Reviewing an antibody Fv against a TrmB family transcriptional regulator

The most distinctive feature of this site is a phenylalanine on a β-strand of the target, an aromatic side chain that both antibody chains touch. Around it lie a proline-containing loop and a scatter of acidic residues. The target is a TrmB family transcriptional regulator from Salinigranum, and the sequence shown may be only one domain of it. Everything here about structure and binding comes from computer prediction; none of it has been measured at the bench.

Target sequence: MTQLAAPTTQSTTVDPLPSAIDSASAKLVYLYLDTVGPTTITELSAALDMRMLGLYSVLDTLASDGLVDSEGETYFLA

Starting antibody, VH and VL: VH: EVQLVESGGGLVQPGGSLRLSCAASGFTFSNHPMSWVRQAPGKGLEWVSVIGRSGPTYYADSVKGRFTISRHNSKNTLYLQMNSLRAEDTAVYYCARGKSRMSVWGQGTTVTVSS VL: DIVMTQSPSFLSASVGDRVTITCRASQGIRFRLAWYQQKPGKAPKLLIYAAYLLASGVPSRFSGSGSGTEFTLTISSLQPEDFATYYCQQLRVSSPITFGQGTKLEIK

Numbering is sequential along each chain. H: and L: mark the antibody's heavy and light chains, and residues without a prefix belong to the target. The phenylalanine is F76. In the starting model it is packed by H:R101, L:Y49, L:A50 and L:L53, while H:R101 also forms salt bridges with D69 and E71. L:F31 covers V36, G37 and P38, and L:R92 pairs with D15. Each step below is compared with the parent sequence, the best design up to that point.

1. Step 1 makes two swaps, H:S100->D in CDR-H3 and L:F31->Y in CDR-L1. H:S100 packs on A78, and L:F31 packs on V36, G37 and P38. The pair is predicted to be damaging, so the parent sequence stays. The model finds no reliable placement for the new complex, which leaves the new contacts unknown. One possible reason is that L:Y31 brings a polar hydroxyl to a largely nonpolar patch, but the two swaps cannot be separated.

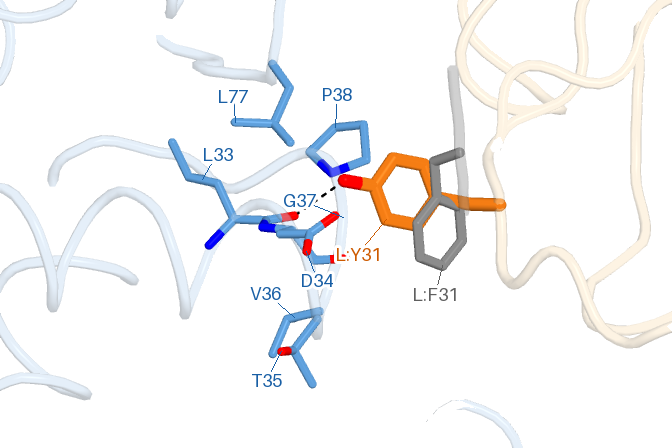
L:F31->Y beside target V36, G37 and P38, with the old side chain gray, the new one orange and the target blue. Dashes in these pictures mark polar contacts in a single prediction; a bond that most other predictions lack is treated as absent in the text.

2. Both swaps in step 2 fall in CDR-L1: L:R30->L and L:F31->D. L:R30 forms a salt bridge with D34 and an H-bond to the backbone of T13; L:F31 has the packing described above. Predicted to be damaging, this pair is not carried forward. Again no dependable pose emerges. The changes remove a positive charge near D34 and put a negative one against a nonpolar patch, and either could plausibly hurt.

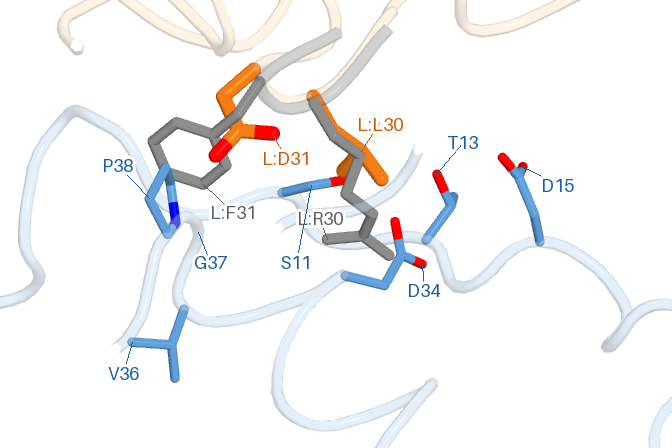
L:R30->L and L:F31->D laid onto the earlier design's pose, near target T13, D34, V36 and P38.

3. Step 3 combines L:F31->K with L:Y52->F in CDR-L2. L:F31 still covers V36, G37 and P38, and L:Y52 also packs on P38. The model expects the combination to be damaging, and the parent sequence is kept. The new side chains cannot be placed with confidence. A charged lysine is probably a poor replacement for a nonpolar ring here, though the part played by L:F52 is unresolved.

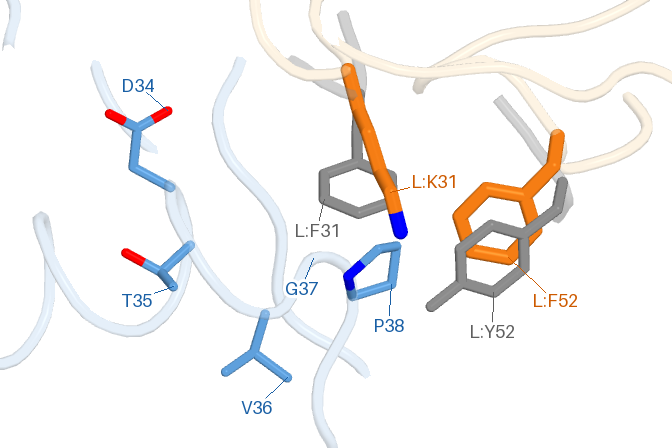
L:F31->K and L:Y52->F around target V36, G37 and P38.

4. In step 4 the swaps are H:K99->I in CDR-H3 and L:L91->I in CDR-L3. Both old residues sit at the edge of the interface, where H:K99 makes slight contact with G66 and L:L91 with A78. The result is predicted to be damaging, and the parent sequence is unchanged. No trustworthy pose is available, and such light starting contacts do not explain the loss.

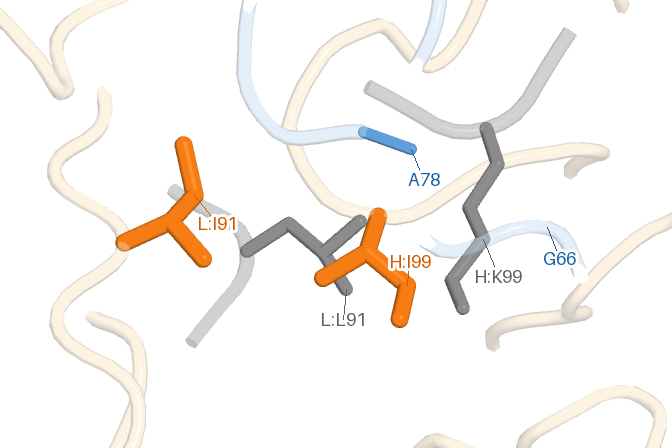
H:K99->I and L:L91->I near target G66 and A78.

5. Step 5 pairs H:S100->R with L:R30->N. The serine packs on A78, and L:R30 holds its D34 salt bridge and its H-bond to the T13 backbone. This too is predicted to be damaging, and neither swap is retained. The model does not settle on a pose. Losing the charge that faces D34 may contribute, but the much larger side chain at H:100 could matter as well.

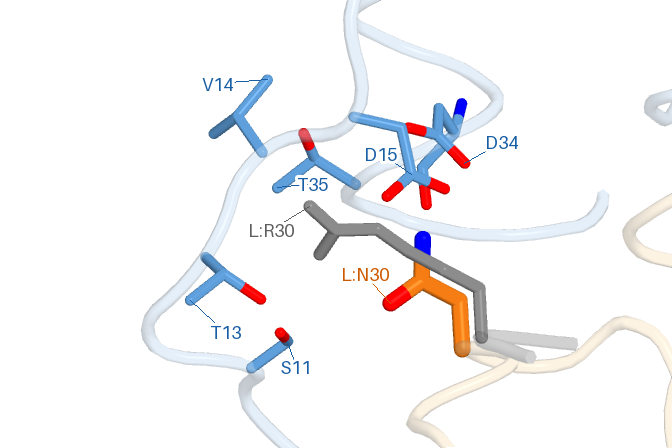
L:R30->N laid onto the earlier design's pose, near target T13, D15 and D34.

6. Step 6 brings L:R32->Q in CDR-L1 and L:V93->Y in CDR-L3. L:R32 H-bonds to Y30 and packs on L77, while L:V93 only grazes P18 and Y30. The pair is predicted to be advantageous and becomes the parent sequence. L:Q32 keeps the L77 packing and H-bonds to the backbone of A78; L:Y93 lightly meets D15. Elsewhere, H:S100 gains an H-bond to D69 and L:R92 adds a salt bridge with D34, while L:R30 loses its T13 bond. The extra polar contacts may explain the gain, but they cannot be credited to one swap.

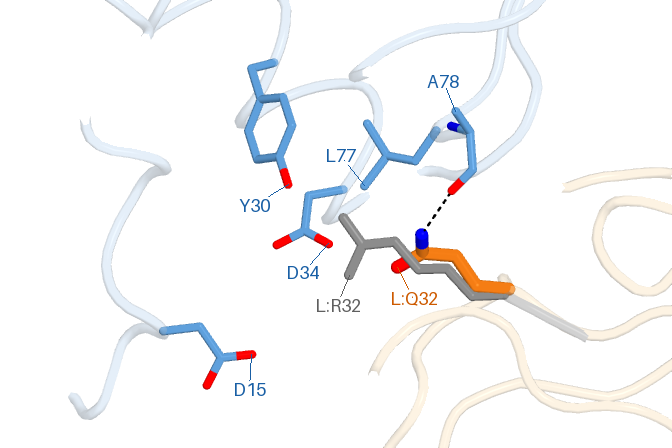
L:R32->Q beside target Y30, L77 and A78.

7. Step 7 tests L:F31->L together with L:Y49->K, a framework position. L:F31 packs on V36, G37 and P38, and L:Y49 packs on E71 and F76. This combination is predicted to be strongly damaging, so the parent sequence from step 6 stands. No pose can be relied on. Both swaps remove an aromatic ring from the interface, which is a likely common cause.

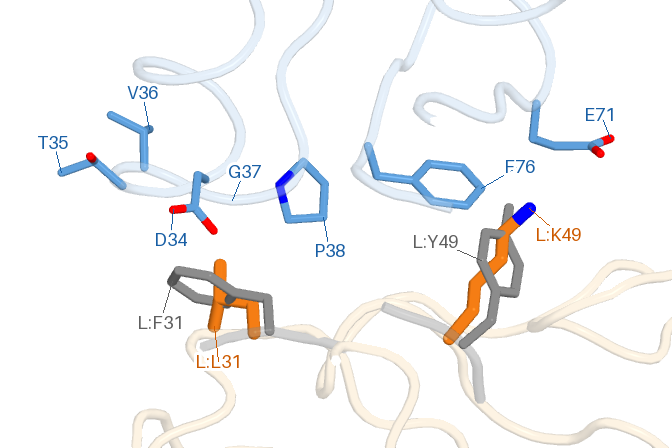
L:F31->L and L:Y49->K laid onto the earlier design's pose, near target V36, P38, E71 and F76.

8. Two CDR-L2 neighbors change in step 8, L:Y52->W and L:L53->V. L:Y52 packs on P38 and H-bonds to its backbone; L:L53 packs on P38 and F76. The outcome is predicted to be strongly damaging, and the old pair remains. The new contacts cannot be assigned. Both swaps alter side-chain size at the proline, one upward and one downward, so a poorer fit is plausible.

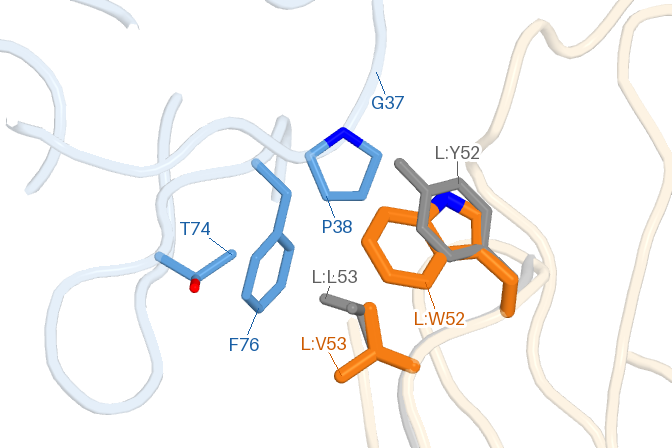
L:Y52->W and L:L53->V laid onto the earlier design's pose, near target P38 and F76.

9. Step 9 swaps H:P33->Y in CDR-H1 and L:Y52->L in CDR-L2. H:P33 has no steady contact with the target, whereas L:Y52 packs on P38 and H-bonds to its backbone. Together they are predicted to be advantageous, and both enter the parent sequence. H:Y33 now lightly touches D65 and G66. L:L52 gives up the H-bond but still packs on P38, as a nonpolar side chain can. Which swap brings the benefit is not known.

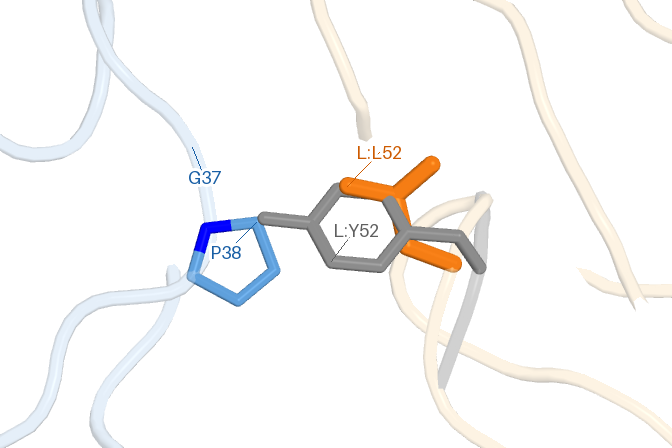
L:Y52->L against target G37 and P38.

10. Step 10 introduces H:R53->H in CDR-H2 and L:R30->D in CDR-L1. H:R53 makes light contact with A63 and S64, and L:R30 keeps its salt bridge with D34. Prediction calls the pair strongly damaging, and the parent sequence is not altered. There is no dependable pose to inspect. An aspartate at L:30 would put like charges near each other at D34, a reasonable suspect, though H:H53 may share the blame.

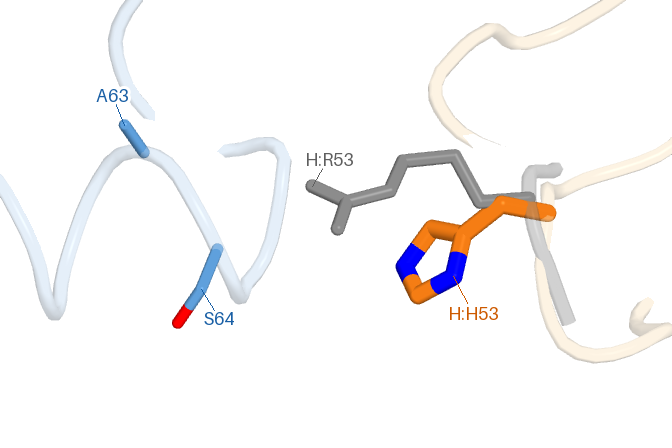
H:R53->H laid onto the earlier design's pose, near target A63 and S64.

11. For step 11 the swaps are H:Y33->F and L:L53->Y. H:Y33 lightly touches D65 and G66, while L:L53 packs on P38 and F76. They are predicted to be damaging, and the parent sequence holds. The pose shifts: H:F33 packs on G66, but L:Y53 keeps only P38 and loses F76. L:F31 also loses V36, and L:L52 loses P38. Weaker nonpolar packing on the light-chain side may outweigh new contacts made by H:R101 and L:R30.

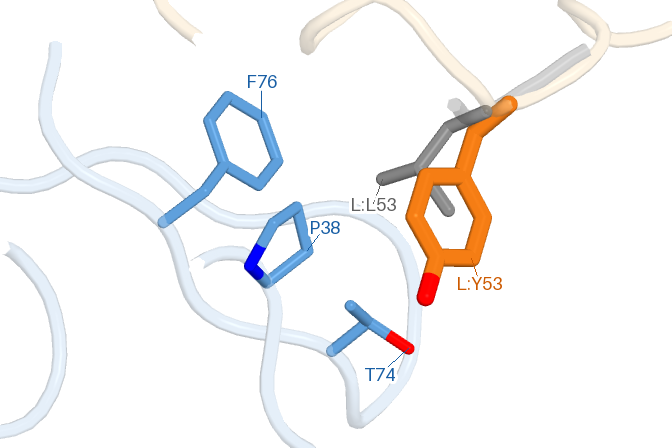
L:L53->Y near target P38, T74 and F76.

12. Step 12 consists of H:Y33->T and L:R92->L. H:Y33 has its light contact with D65 and G66, and L:R92 forms salt bridges with both D15 and D34. The prediction is strongly damaging, so neither swap is adopted. The complex has no convincing placement. Leucine cannot form either salt bridge, which probably matters, although the loss of the H:33 ring is not isolated.

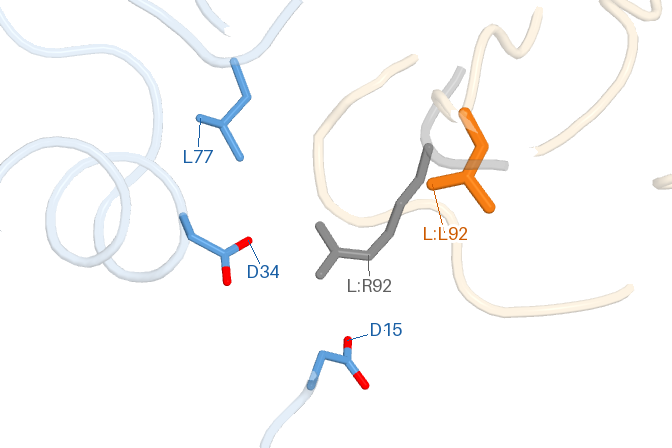
L:R92->L near target D15, D34 and L77.

13. Step 13 joins H:R101->I to L:R30->Q. H:R101 forms salt bridges with D69 and E71, H-bonds to the backbone of S70 and packs on F76; L:R30 pairs with D34. The swaps are predicted to be damaging, and the parent sequence persists. The antibody now adopts a different pose. H:I101 packs on L31 and T35 and makes a backbone H-bond to D34, while L:Q30 H-bonds to K27. Losing the charge at H:101 likely loosens the hold on the acidic strand.

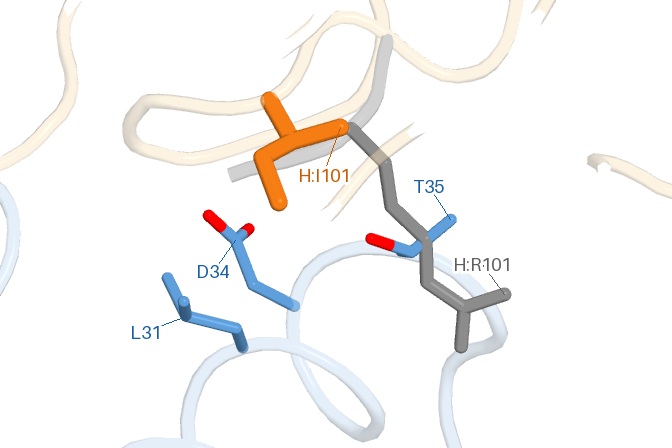
H:R101->I near target L31, D34 and T35, with the old binder laid onto the new pose.

14. In step 14, H:S100->T and L:L53->I are both modest changes. H:S100 packs on A78, and L:L53 packs on P38 and F76. Even so, the pair is predicted to be damaging and is set aside. H:T100 still packs on A78, and L:I53 still reaches P38 and F76. The listed contacts therefore do not explain the result.

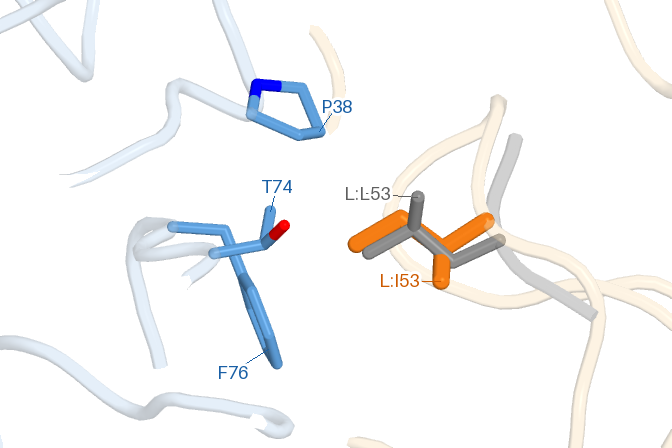
L:L53->I near target P38, T74 and F76.

15. Step 15 places H:S100->Y alongside L:R30->H. The serine packs on A78, and the arginine pairs with D34. Strongly damaging is the prediction, and the parent sequence remains as it was. No firm pose is found. The tyrosine is far bulkier than serine and may not fit, but the change at L:30 occurs at the same time.

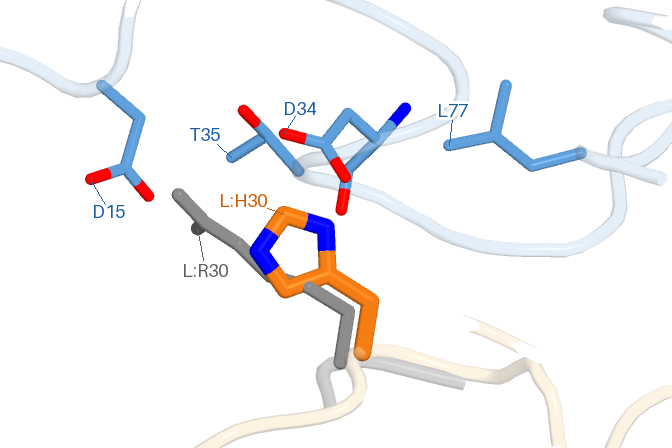
L:R30->H laid onto the earlier design's pose, near target D15, D34 and L77.

16. Step 16 uses L:F31->P and L:A50->V. L:F31 covers V36, G37 and P38, and L:A50 packs on F76. The two are predicted to be strongly damaging, and neither is kept. The model offers no clear pose. Proline lacks the aromatic ring of L:F31, a probable cost, while the effect of the larger residue at L:50 stays open.

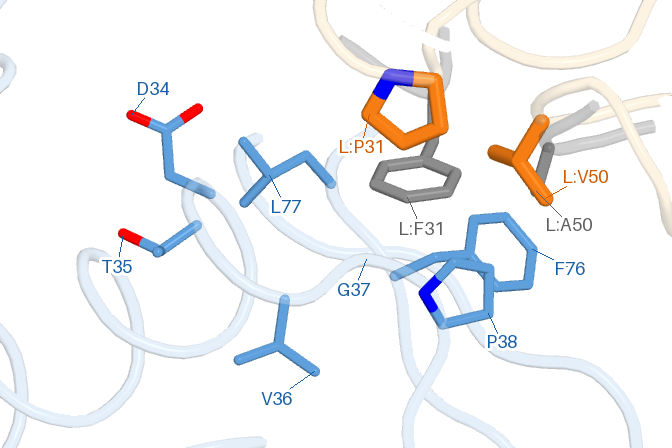
L:F31->P and L:A50->V around target V36, P38 and F76.

17. Step 17 makes the swaps H:S103->D in CDR-H3 and L:R30->G in CDR-L1. H:S103 has no steady contact with the target, and L:R30 packs on D34 and pairs with it. The combination is predicted to be strongly advantageous and becomes the parent sequence. H:D103 still makes no steady contact, and L:G30 only brushes D34. Elsewhere, H:K99 gains an H-bond to the backbone of G66 and L:Y93 packs on P18, while L:L52 loses P38. With L:R92 still pairing with D34, the charge at L:30 may be dispensable, but the contacts do not show which swap drives the gain.

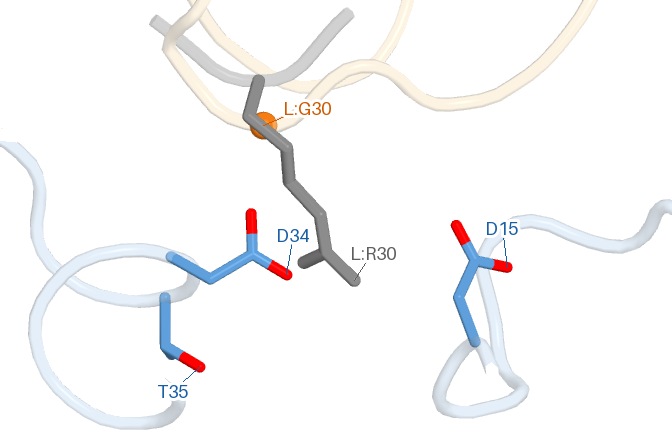
L:R30->G near target D15, D34 and T35.

The best design overall is the step 17 sequence, predicted to be far better than the start and modelled with a confident interface.

Final antibody, VH and VL: VH: EVQLVESGGGLVQPGGSLRLSCAASGFTFSNHYMSWVRQAPGKGLEWVSVIGRSGPTYYADSVKGRFTISRHNSKNTLYLQMNSLRAEDTAVYYCARGKSRMDVWGQGTTVTVSS VL: DIVMTQSPSFLSASVGDRVTITCRASQGIGFQLAWYQQKPGKAPKLLIYAALLLASGVPSRFSGSGSGTEFTLTISSLQPEDFATYYCQQLRYSSPITFGQGTKLEIK

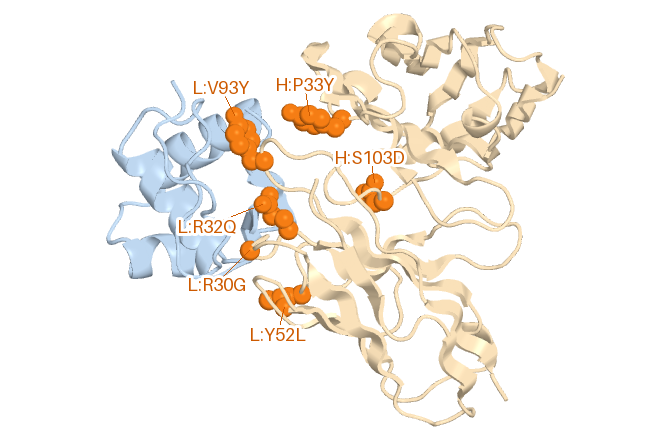
The whole final complex, with the target pale blue, the antibody pale orange and the side chains that differ from the start shown as orange spheres.

What this target wants, as the predictions have it, is a nonpolar light-chain surface flanked by well-placed positive charges. L:F31 should stay phenylalanine: tyrosine, aspartate, lysine, leucine and proline all appear in losing pairs. L:Y49 and L:A50 support F76, and L:L53 reaches both F76 and P38; every swap tried at these three positions is in a losing pair. L:52 is more flexible, since leucine appears in a winning pair while phenylalanine and tryptophan do not.

For the acidic residues, the predictions favor arginine at H:101, facing D69 and E71, and at L:92, facing D15 and D34. L:30 is a caution against simple rules: five replacements for arginine fall in losing pairs, yet glycine falls in a strongly winning one. At the edges, H:Y33 packs on G66, H:K99 and H:R53 H-bond to the target backbone, L:Q32 does the same at A78, and L:Y93 packs on P18 and L67.

Avoid enlarging H:S100, where aspartate, arginine, threonine and tyrosine all accompany losses, and avoid removing aromatic rings or arginines that hold the center. Because every step changes two residues, these are leads for single-swap tests, not settled rules.